Engineer: The target is the Activator of Hsp90 ATPase homologue 1/2-like C-terminal domain-containing protein from Bacilli: MSSSIWINAEAEKVWQAMTEGPSLSQWYAPGSTWDIPKLAAGEKMTFTLMPNVHNQLSEPLPMQLTIQQVKKHEIFSFYLEVPETVIAMTLAEQHNGTTVSFNMQGYDASLANLKALLEDKDIPYPS

The starting nanobody, numbered sequentially, is: QVQLQESGGGLVQPGGSLRLSCAASGFTFSSYIMSWVRQAPGEGREWVSSITYRGLKTYYADSVKGRFTIARDNVKNTLYLLMDSLKSDDTAVYYCARLTGYGIPSSSWGQGTQVTVSS

This is the structural model for those sequences.
Amino acid sequence: MSSSIWINAEAEKVWQAMTEGPSLSQWYAPGSTWDIPKLAAGEKMTFTLMPNVHNQLSEPLPMQLTIQQVKKHEIFSFYLEVPETVIAMTLAEQHNGTTVSFNMQGYDASLANLKALLEDKDIPYPS
Amino acid sequence: QVQLQESGGGLVQPGGSLRLSCAASGFTFSSYIMSWVRQAPGEGREWVSSITYRGLKTYYADSVKGRFTIARDNVKNTLYLLMDSLKSDDTAVYYCARLTGYGIPSSSWGQGTQVTVSS
């Protein structure tokens, strides 16, 4: 019930890519934007889903998310509306690299993009 | 296995109303953002509306704002689209879909229900 990938990068580099809006916009759902005014539990951030070939949107769809946990090099989690729908990303240092895991399936393409980004390669799933 | 089944379409005159339903099974309905998408003859699919997990937020395409209302019943695992003030441009097959995550493309579609608006 989860997605994970090992990345040949230090935990700090991975953490930055997971928590900085411009980096998230490159790998999570490329083209869709993240506005993170303050990276702290209880704070609000905005994920704006942009039109793409898969969702058929005719306009951007901004969604306000609540940050649940921020523990540096351990977990970044957030939810829309209710905590029961939380999305959580966790890190574990392994074999001189970092494993990133989501708490649910469906993120394999996003994680492959993150790995490529941090290993200085072209992302495999740009859309 | 995920199943989505749309119903409630039909033939209606301009200015009329219809209520579409989408029965969901094979997944935890309340854990997904749900959407209506339509496809007119000879056209690509057009997003119509989306609703969040508990329905606290709803979103509409400009072409349907003020006329359509999306709703969900998480006890009955059913998604609804209430359509008022129907126009000929609303003629299409209407599909419900679920979204995975907040930006992950939709992975499932129903069979659709035909709405025809004709005088």
């Amino acid at each position: 019930m989860s997605s994970s990938i090992w990345i040949n990068a230090e935990a700090e580099k991975v953490w930055q890519a997971m928590t900085e809006g411009p980096s998230l916009s490159q790998w999570y759902a490329p083209g869709s934007t993240w506005d993170i005014p303050k990276l702290a539990a209880g704070e609000k951030m905005t994920f704006t889903l942009m039109p793409n070939v898969h969702n058929q949107l005719s306009e951007p769809l901004p969604m306000q998310l609540t940050i649940q946990q921020v523990k540096k090099h351990e977990i970044f989690s957030f939810y829309l509306e209710v905590p029961e729908t939380v999305i959580a990303m966790t890190l574990a240092e392994q074999h001189n690299g970092t494993t990133v895991s989501f708490n649910m399936q469906g993120y394999d393409a996003s994680l492959a993009n993150l790995k490529a980004l941090l290993e200085d390669k072209d992302i495999p799933y740009p859309s | 296995q995920v199943q989505l089944q749309e119903s409630g379409g039909g033939l209606v005159q301009p200015g009329g109303s219809l209520r579409l339903s989408c029965a969901a099974s094979g997944f935890t309905f309340s854990s997904y953002i749900m959407s209506w998408v339509r496809q007119a003859p000879g056209e690509g699919r057009e997003w119509v509306s989306s609703i969040t997990y508990r329905g606290l937020k709803t979103y509409y395409a400009d072409s349907v704002k003020g006329r359509f209302t999306i709703a969900r019943d998480n006890v009955k695992n059913t998604l609804y689209l209430l359509m008022d003030s129907l126009k000929s441009d609303d003629t299409a097959v209407y599909y419900c879909a679920r979204l995975t995550g907040y930006g992950i493309p939709s992975s499932s579609w129903g069979q659709g229900t035909q709405v025809t608006v004709s005088s």

Analyst: All structures and binding outcomes here are computed predictions, not measurements.

Engineer: The binder's Lys57, in CDR2, makes a backbone hydrogen bond to target Glu81. Is binding improved by changing lysine 57 to phenylalanine?

Analyst: It appears not; predicted binding hardly changes, so the starting design remains the parent. Phe57 rests against Glu81, while binder Gly55 gains a backbone bond to it, possibly compensating.

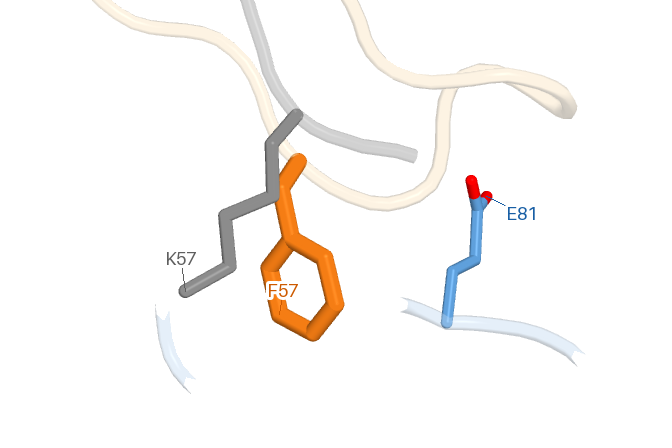
Lysine 57 to phenylalanine beside target Glu81, with the old side chain gray, the new orange and the target blue. Throughout, dashed lines are the polar contacts of just the one model drawn; a bond that most other predictions lack is treated as absent in the text.

Engineer: Binder Tyr53 touches target Leu80 and Thr85 and bonds to Glu81, while Pro105 in CDR3 touches target His54. Should I worry about changing tyrosine 53 to histidine and proline 105 to serine?

Analyst: No, predicted binding improves, and this variant becomes the parent. His53 keeps those contacts, and Ser105 has no stable partner. Removing proline may relax the loop, but this pair cannot separate the effects.

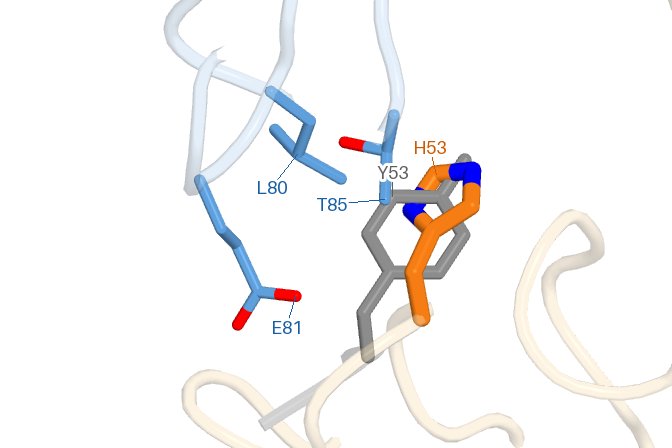
Tyrosine 53 to histidine, with target Leu80, Glu81 and Thr85.

Engineer: Binder Arg54 contacts target Glu81 and Val82, and binder Ile104 touches target Asn55. Should I expect a boost from arginine 54 to aspartate with isoleucine 104 to tyrosine?

Analyst: No, expect a steep decline. No reliable pose emerges, so contacts cannot explain it. Aspartate might repel Glu81, or tyrosine might crowd CDR3.

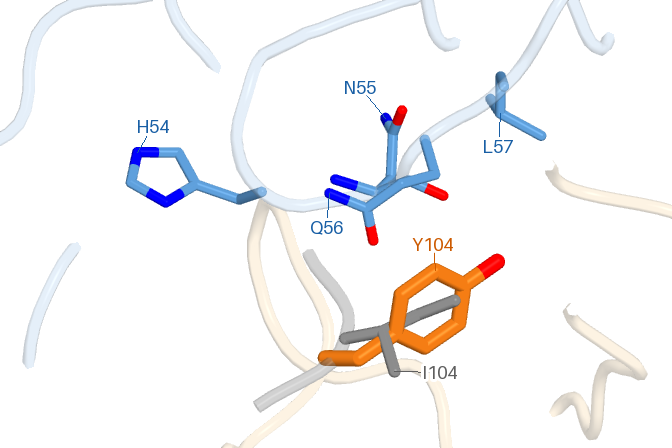
Isoleucine 104 to tyrosine, overlaid on the parent's pose, with target His54, Asn55, Gln56 and Leu57.

Engineer: Binder Ser106 has no lasting target contact. What verdict would you give serine 106 to isoleucine?

Analyst: Very favourable; predicted binding rises sharply, making this the parent. Ile106 forms a backbone-to-backbone hydrogen bond with target His54 and lies against Asn55 and Gln56. Its branched side chain probably helps seat CDR3 along that target loop.

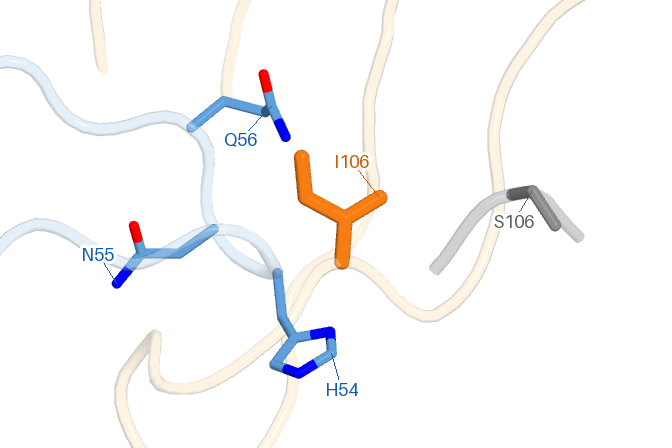
Serine 106 to isoleucine, with the old binder overlaid on the new pose, beside target His54, Asn55 and Gln56.

Engineer: Binder Tyr102 sits among hydrophobic target residues, including Phe47, Leu65 and Ile87, and bonds to the backbone of Phe78, Leu80 and Thr85. Binder Gly103 bonds to target Asn55. What's the likely effect of tyrosine 102 to phenylalanine with glycine 103 to lysine?

Analyst: A large predicted loss. Phe102 retains much of the packing but none of the hydrogen bonds, and Lys103 trades Asn55 for target Tyr28 and Ser110. The missing hydroxyl, the lost glycine flexibility or both could be responsible.

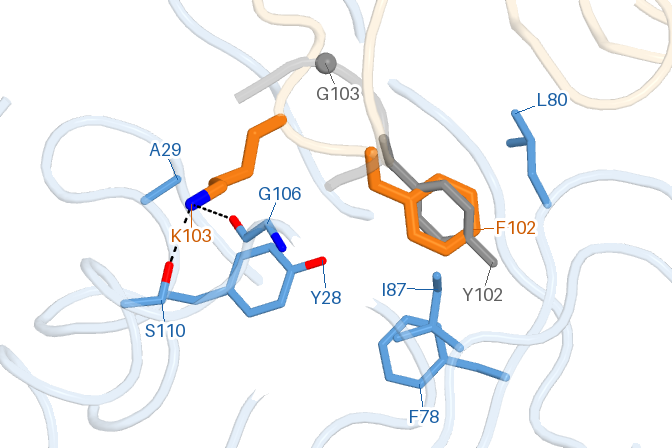
Tyrosine 102 to phenylalanine and glycine 103 to lysine, with target Tyr28, Phe78, Leu80, Ile87 and Ser110.

Engineer: Binder Arg54 still contacts target Glu81 and Val82. Binder Ile104 now touches target Tyr28, Ala29 and Leu49, and its backbone bonds to Asn52. Is the parent improved by arginine 54 to methionine with isoleucine 104 to glutamine?

Analyst: It appears not; predicted binding worsens. Met54 preserves its contacts, while Gln104 gains a bond to Tyr28 but leaves Ala29 and Leu49. Lost hydrophobic packing is plausible, though neither replacement is isolated.

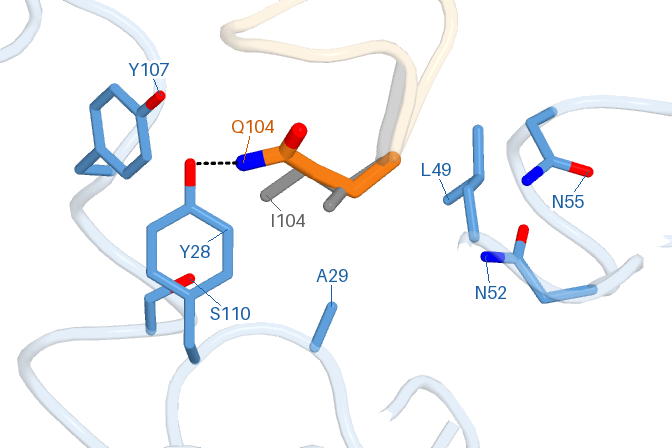
Isoleucine 104 to glutamine, with target Tyr28, Ala29, Leu49 and Asn52.

Engineer: The backbones of binder Leu56 and Gly101 bond to target Glu81 and Tyr28, respectively. I'm worried leucine 56 to isoleucine with glycine 101 to arginine might wreck binding. Should I be?

Analyst: Yes, binding is predicted to worsen greatly. Ile56 touches Glu81 and Arg101 reaches target Tyr107, but both backbone bonds disappear, as does binder Gly103's bond to target Asn55. Arginine may distort the CDR3 turn, although Ile56 could contribute.

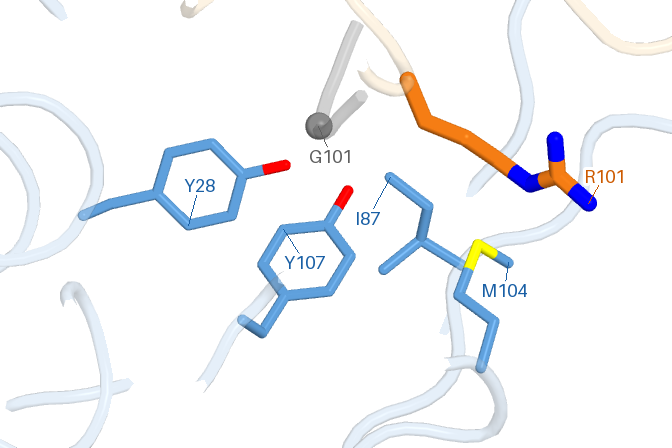
Glycine 101 to arginine, with target Tyr28, Ile87, Met104 and Tyr107.

Engineer: Binder Ile33, in CDR1, only grazes target Met63 and Leu80, and the parent's Gly101 bonds to target Tyr28. Should I expect isoleucine 33 to tyrosine with glycine 101 to tyrosine to boost binding?

Analyst: No, expect a large drop. The model cannot place this variant convincingly, so crowding by either ring is only a guess.

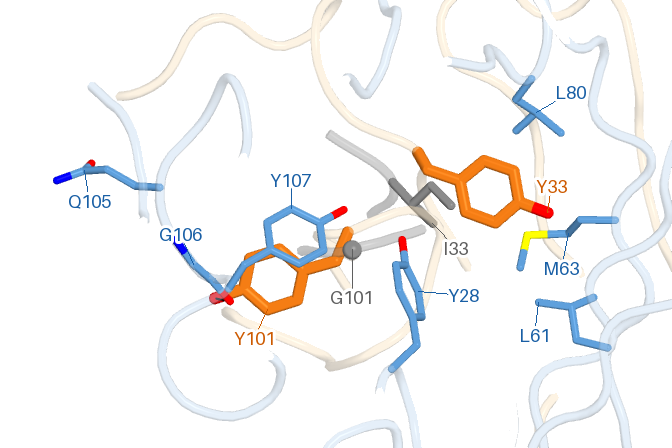
Isoleucine 33 to tyrosine and glycine 101 to tyrosine, with target Tyr28, Met63, Leu80 and Tyr107.

Engineer: Binder Ile106 runs along target His54, Asn55 and Gln56. What's your verdict on isoleucine 106 to glutamine?

Analyst: Unfavourable; modelled binding falls sharply. Gln106 still bonds to His54's backbone and touches Asn55, but both it and binder Trp109 lose target Gln56. That suggests isoleucine's shape matters even against a polar loop.

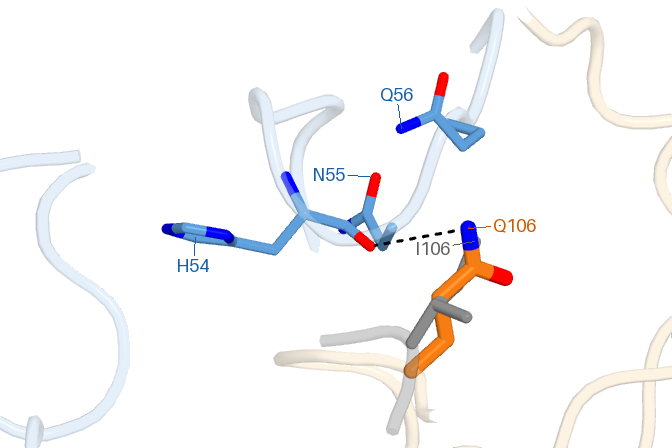
Isoleucine 106 to glutamine, with target His54, Asn55 and Gln56.

Engineer: Binder Tyr102 fills its hydrophobic pocket and bonds to the target's backbone. What's the likely effect of tyrosine 102 to lysine?

Analyst: A severe loss is predicted. Lys102 only bonds to target Thr85 and touches Ile87. A flexible, charged chain probably cannot stand in for a ring in such nonpolar surroundings.

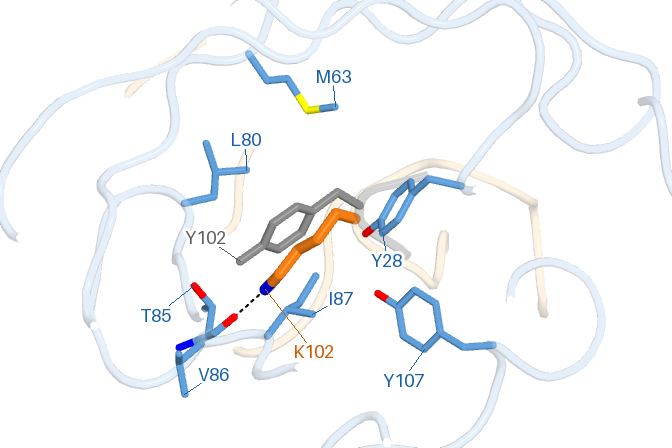
Tyrosine 102 to lysine, with target Met63, Leu80, Thr85 and Ile87.

Engineer: Binder Ser105 now touches target His54. Is the parent improved by serine 105 to histidine?

Analyst: It appears not; computed binding weakens. His105 touches the same residue, so the contacts leave this decline unexplained.

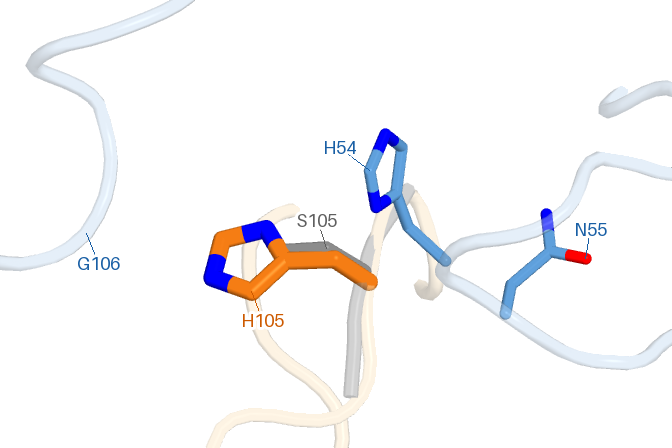
Serine 105 to histidine, with target His54, Asn55 and Gly106.

Engineer: Binder His53 rests against target Leu80 and Thr85. Should I worry about histidine 53 to proline?

Analyst: No, it is predicted to enhance binding, and this becomes the parent. Pro53 keeps both contacts, while binder Ile33 settles against target Met63 and Leu80. Proline may hold CDR2 in a suitable shape.

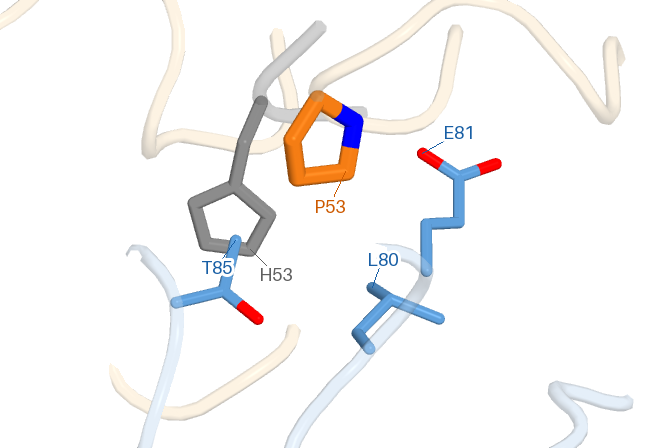
Histidine 53 to proline, with target Leu80, Glu81 and Thr85.

Engineer: Binder Arg54 now has a salt bridge to target Glu84, besides contacting Glu81 and Val82. Should I expect a boost from arginine 54 to leucine?

Analyst: No, expect little change, so the parent stays. Leu54 loses the salt bridge but keeps the backbone bond to Glu81 and touches both Glu81 and Val82. The positive charge seems dispensable.

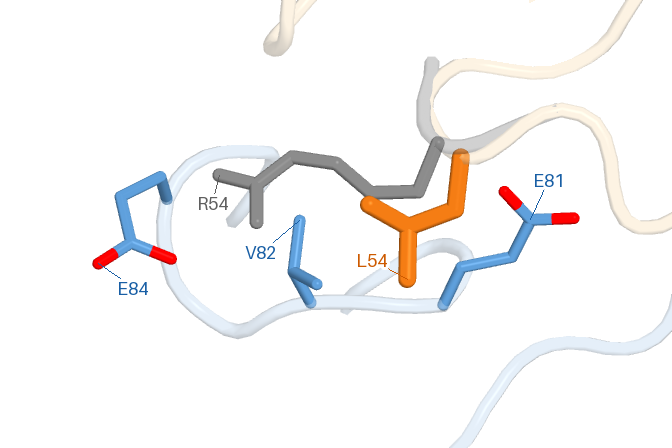
Arginine 54 to leucine, with target Glu81, Val82 and Glu84.

Engineer: Binder Ser107 has no consistent partner on the target. How would you judge serine 107 to alanine?

Analyst: Neutral; predicted binding is flat, and serine stays. Ala107 finds no partner either, which probably explains the indifference.

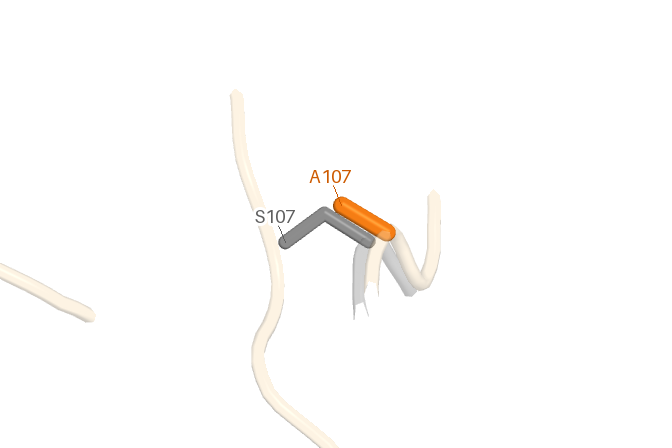
Serine 107 to alanine, with no target residue near enough to draw.

Engineer: The parent's Ser105 still touches target His54. What's the likely effect of returning serine 105 to proline?

Analyst: A large predicted loss. Pro105 leaves His54, and binder Gly103 and Ile104 lose their backbone bonds to target Asn55 and Asn52. Proline's constrained backbone probably pulls this stretch out of alignment.

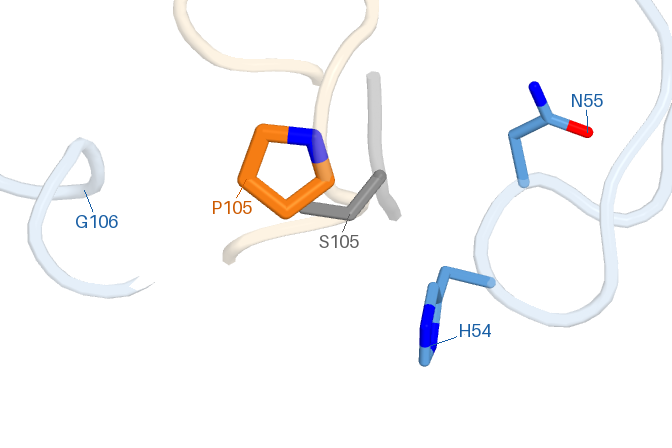
Serine 105 to proline, with target His54, Asn55 and Gly106.

Engineer: Binder Thr100 makes no persistent target contact. Is binding improved by threonine 100 to histidine?

Analyst: It appears so in the predictions, and the replacement is kept. His100 bonds to the backbone of target Gly106 and lies against Gly106 and Tyr107. Its polar ring probably spans a gap that threonine cannot.

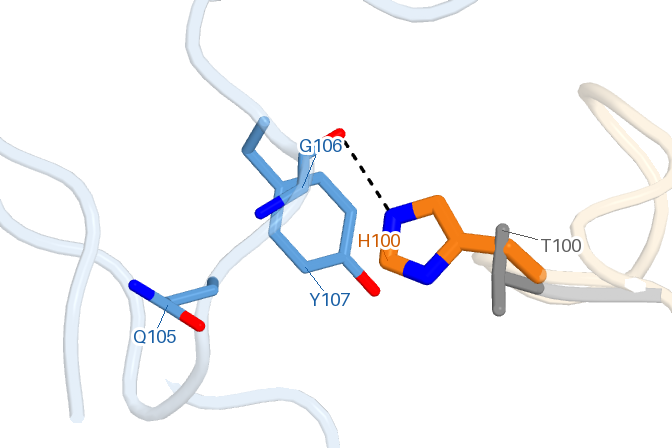
Threonine 100 to histidine, with target Gln105, Gly106 and Tyr107.

Engineer: Which variant ranks best overall?

Analyst: The one carrying Pro53, His100, Ser105 and Ile106, with a confidently modelled interface and far better predicted binding than the start: QVQLQESGGGLVQPGGSLRLSCAASGFTFSSYIMSWVRQAPGEGREWVSSITPRGLKTYYADSVKGRFTIARDNVKNTLYLLMDSLKSDDTAVYYCARLHGYGISISSWGQGTQVTVSS

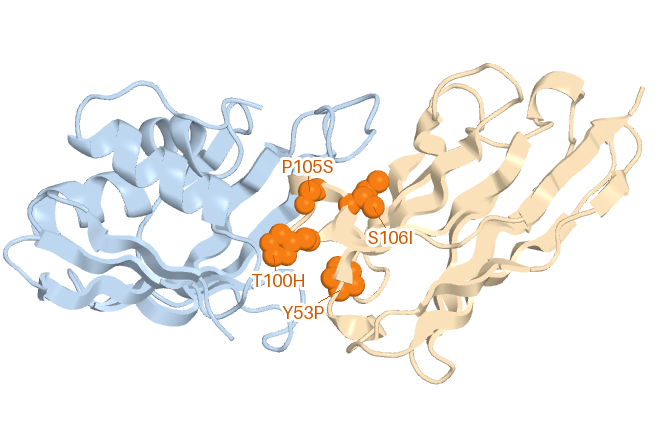
The final complex, with the target pale blue, the binder pale orange and side chains differing from the start as orange spheres.

Engineer: What does this target want from a binder?

Analyst: The predictions favour an interface carried by CDR3. Binder Tyr102 supplies a ring for the hydrophobic pocket and hydrogen bonds to the target's backbone. Branched, nonpolar Ile106 fits along target His54 to Gln56, and binder His100 reaches target Gly106 and Tyr107. Binder position 105 favours small serine over histidine and especially proline. Glycines at 101 and 103 and isoleucine at 104 look worth keeping, though that evidence comes from paired replacements.

In CDR2, the predictions favour proline at 53 against target Leu80 and Thr85, and tolerate leucine at 54 or phenylalanine at 57. Framework Trp47 and Tyr59 also contact the target, but no variant tests them. Above all, the predictions argue against lysine at binder position 102, proline at 105, glutamine at 106 and, less certainly, bulky side chains in place of the CDR3 glycines.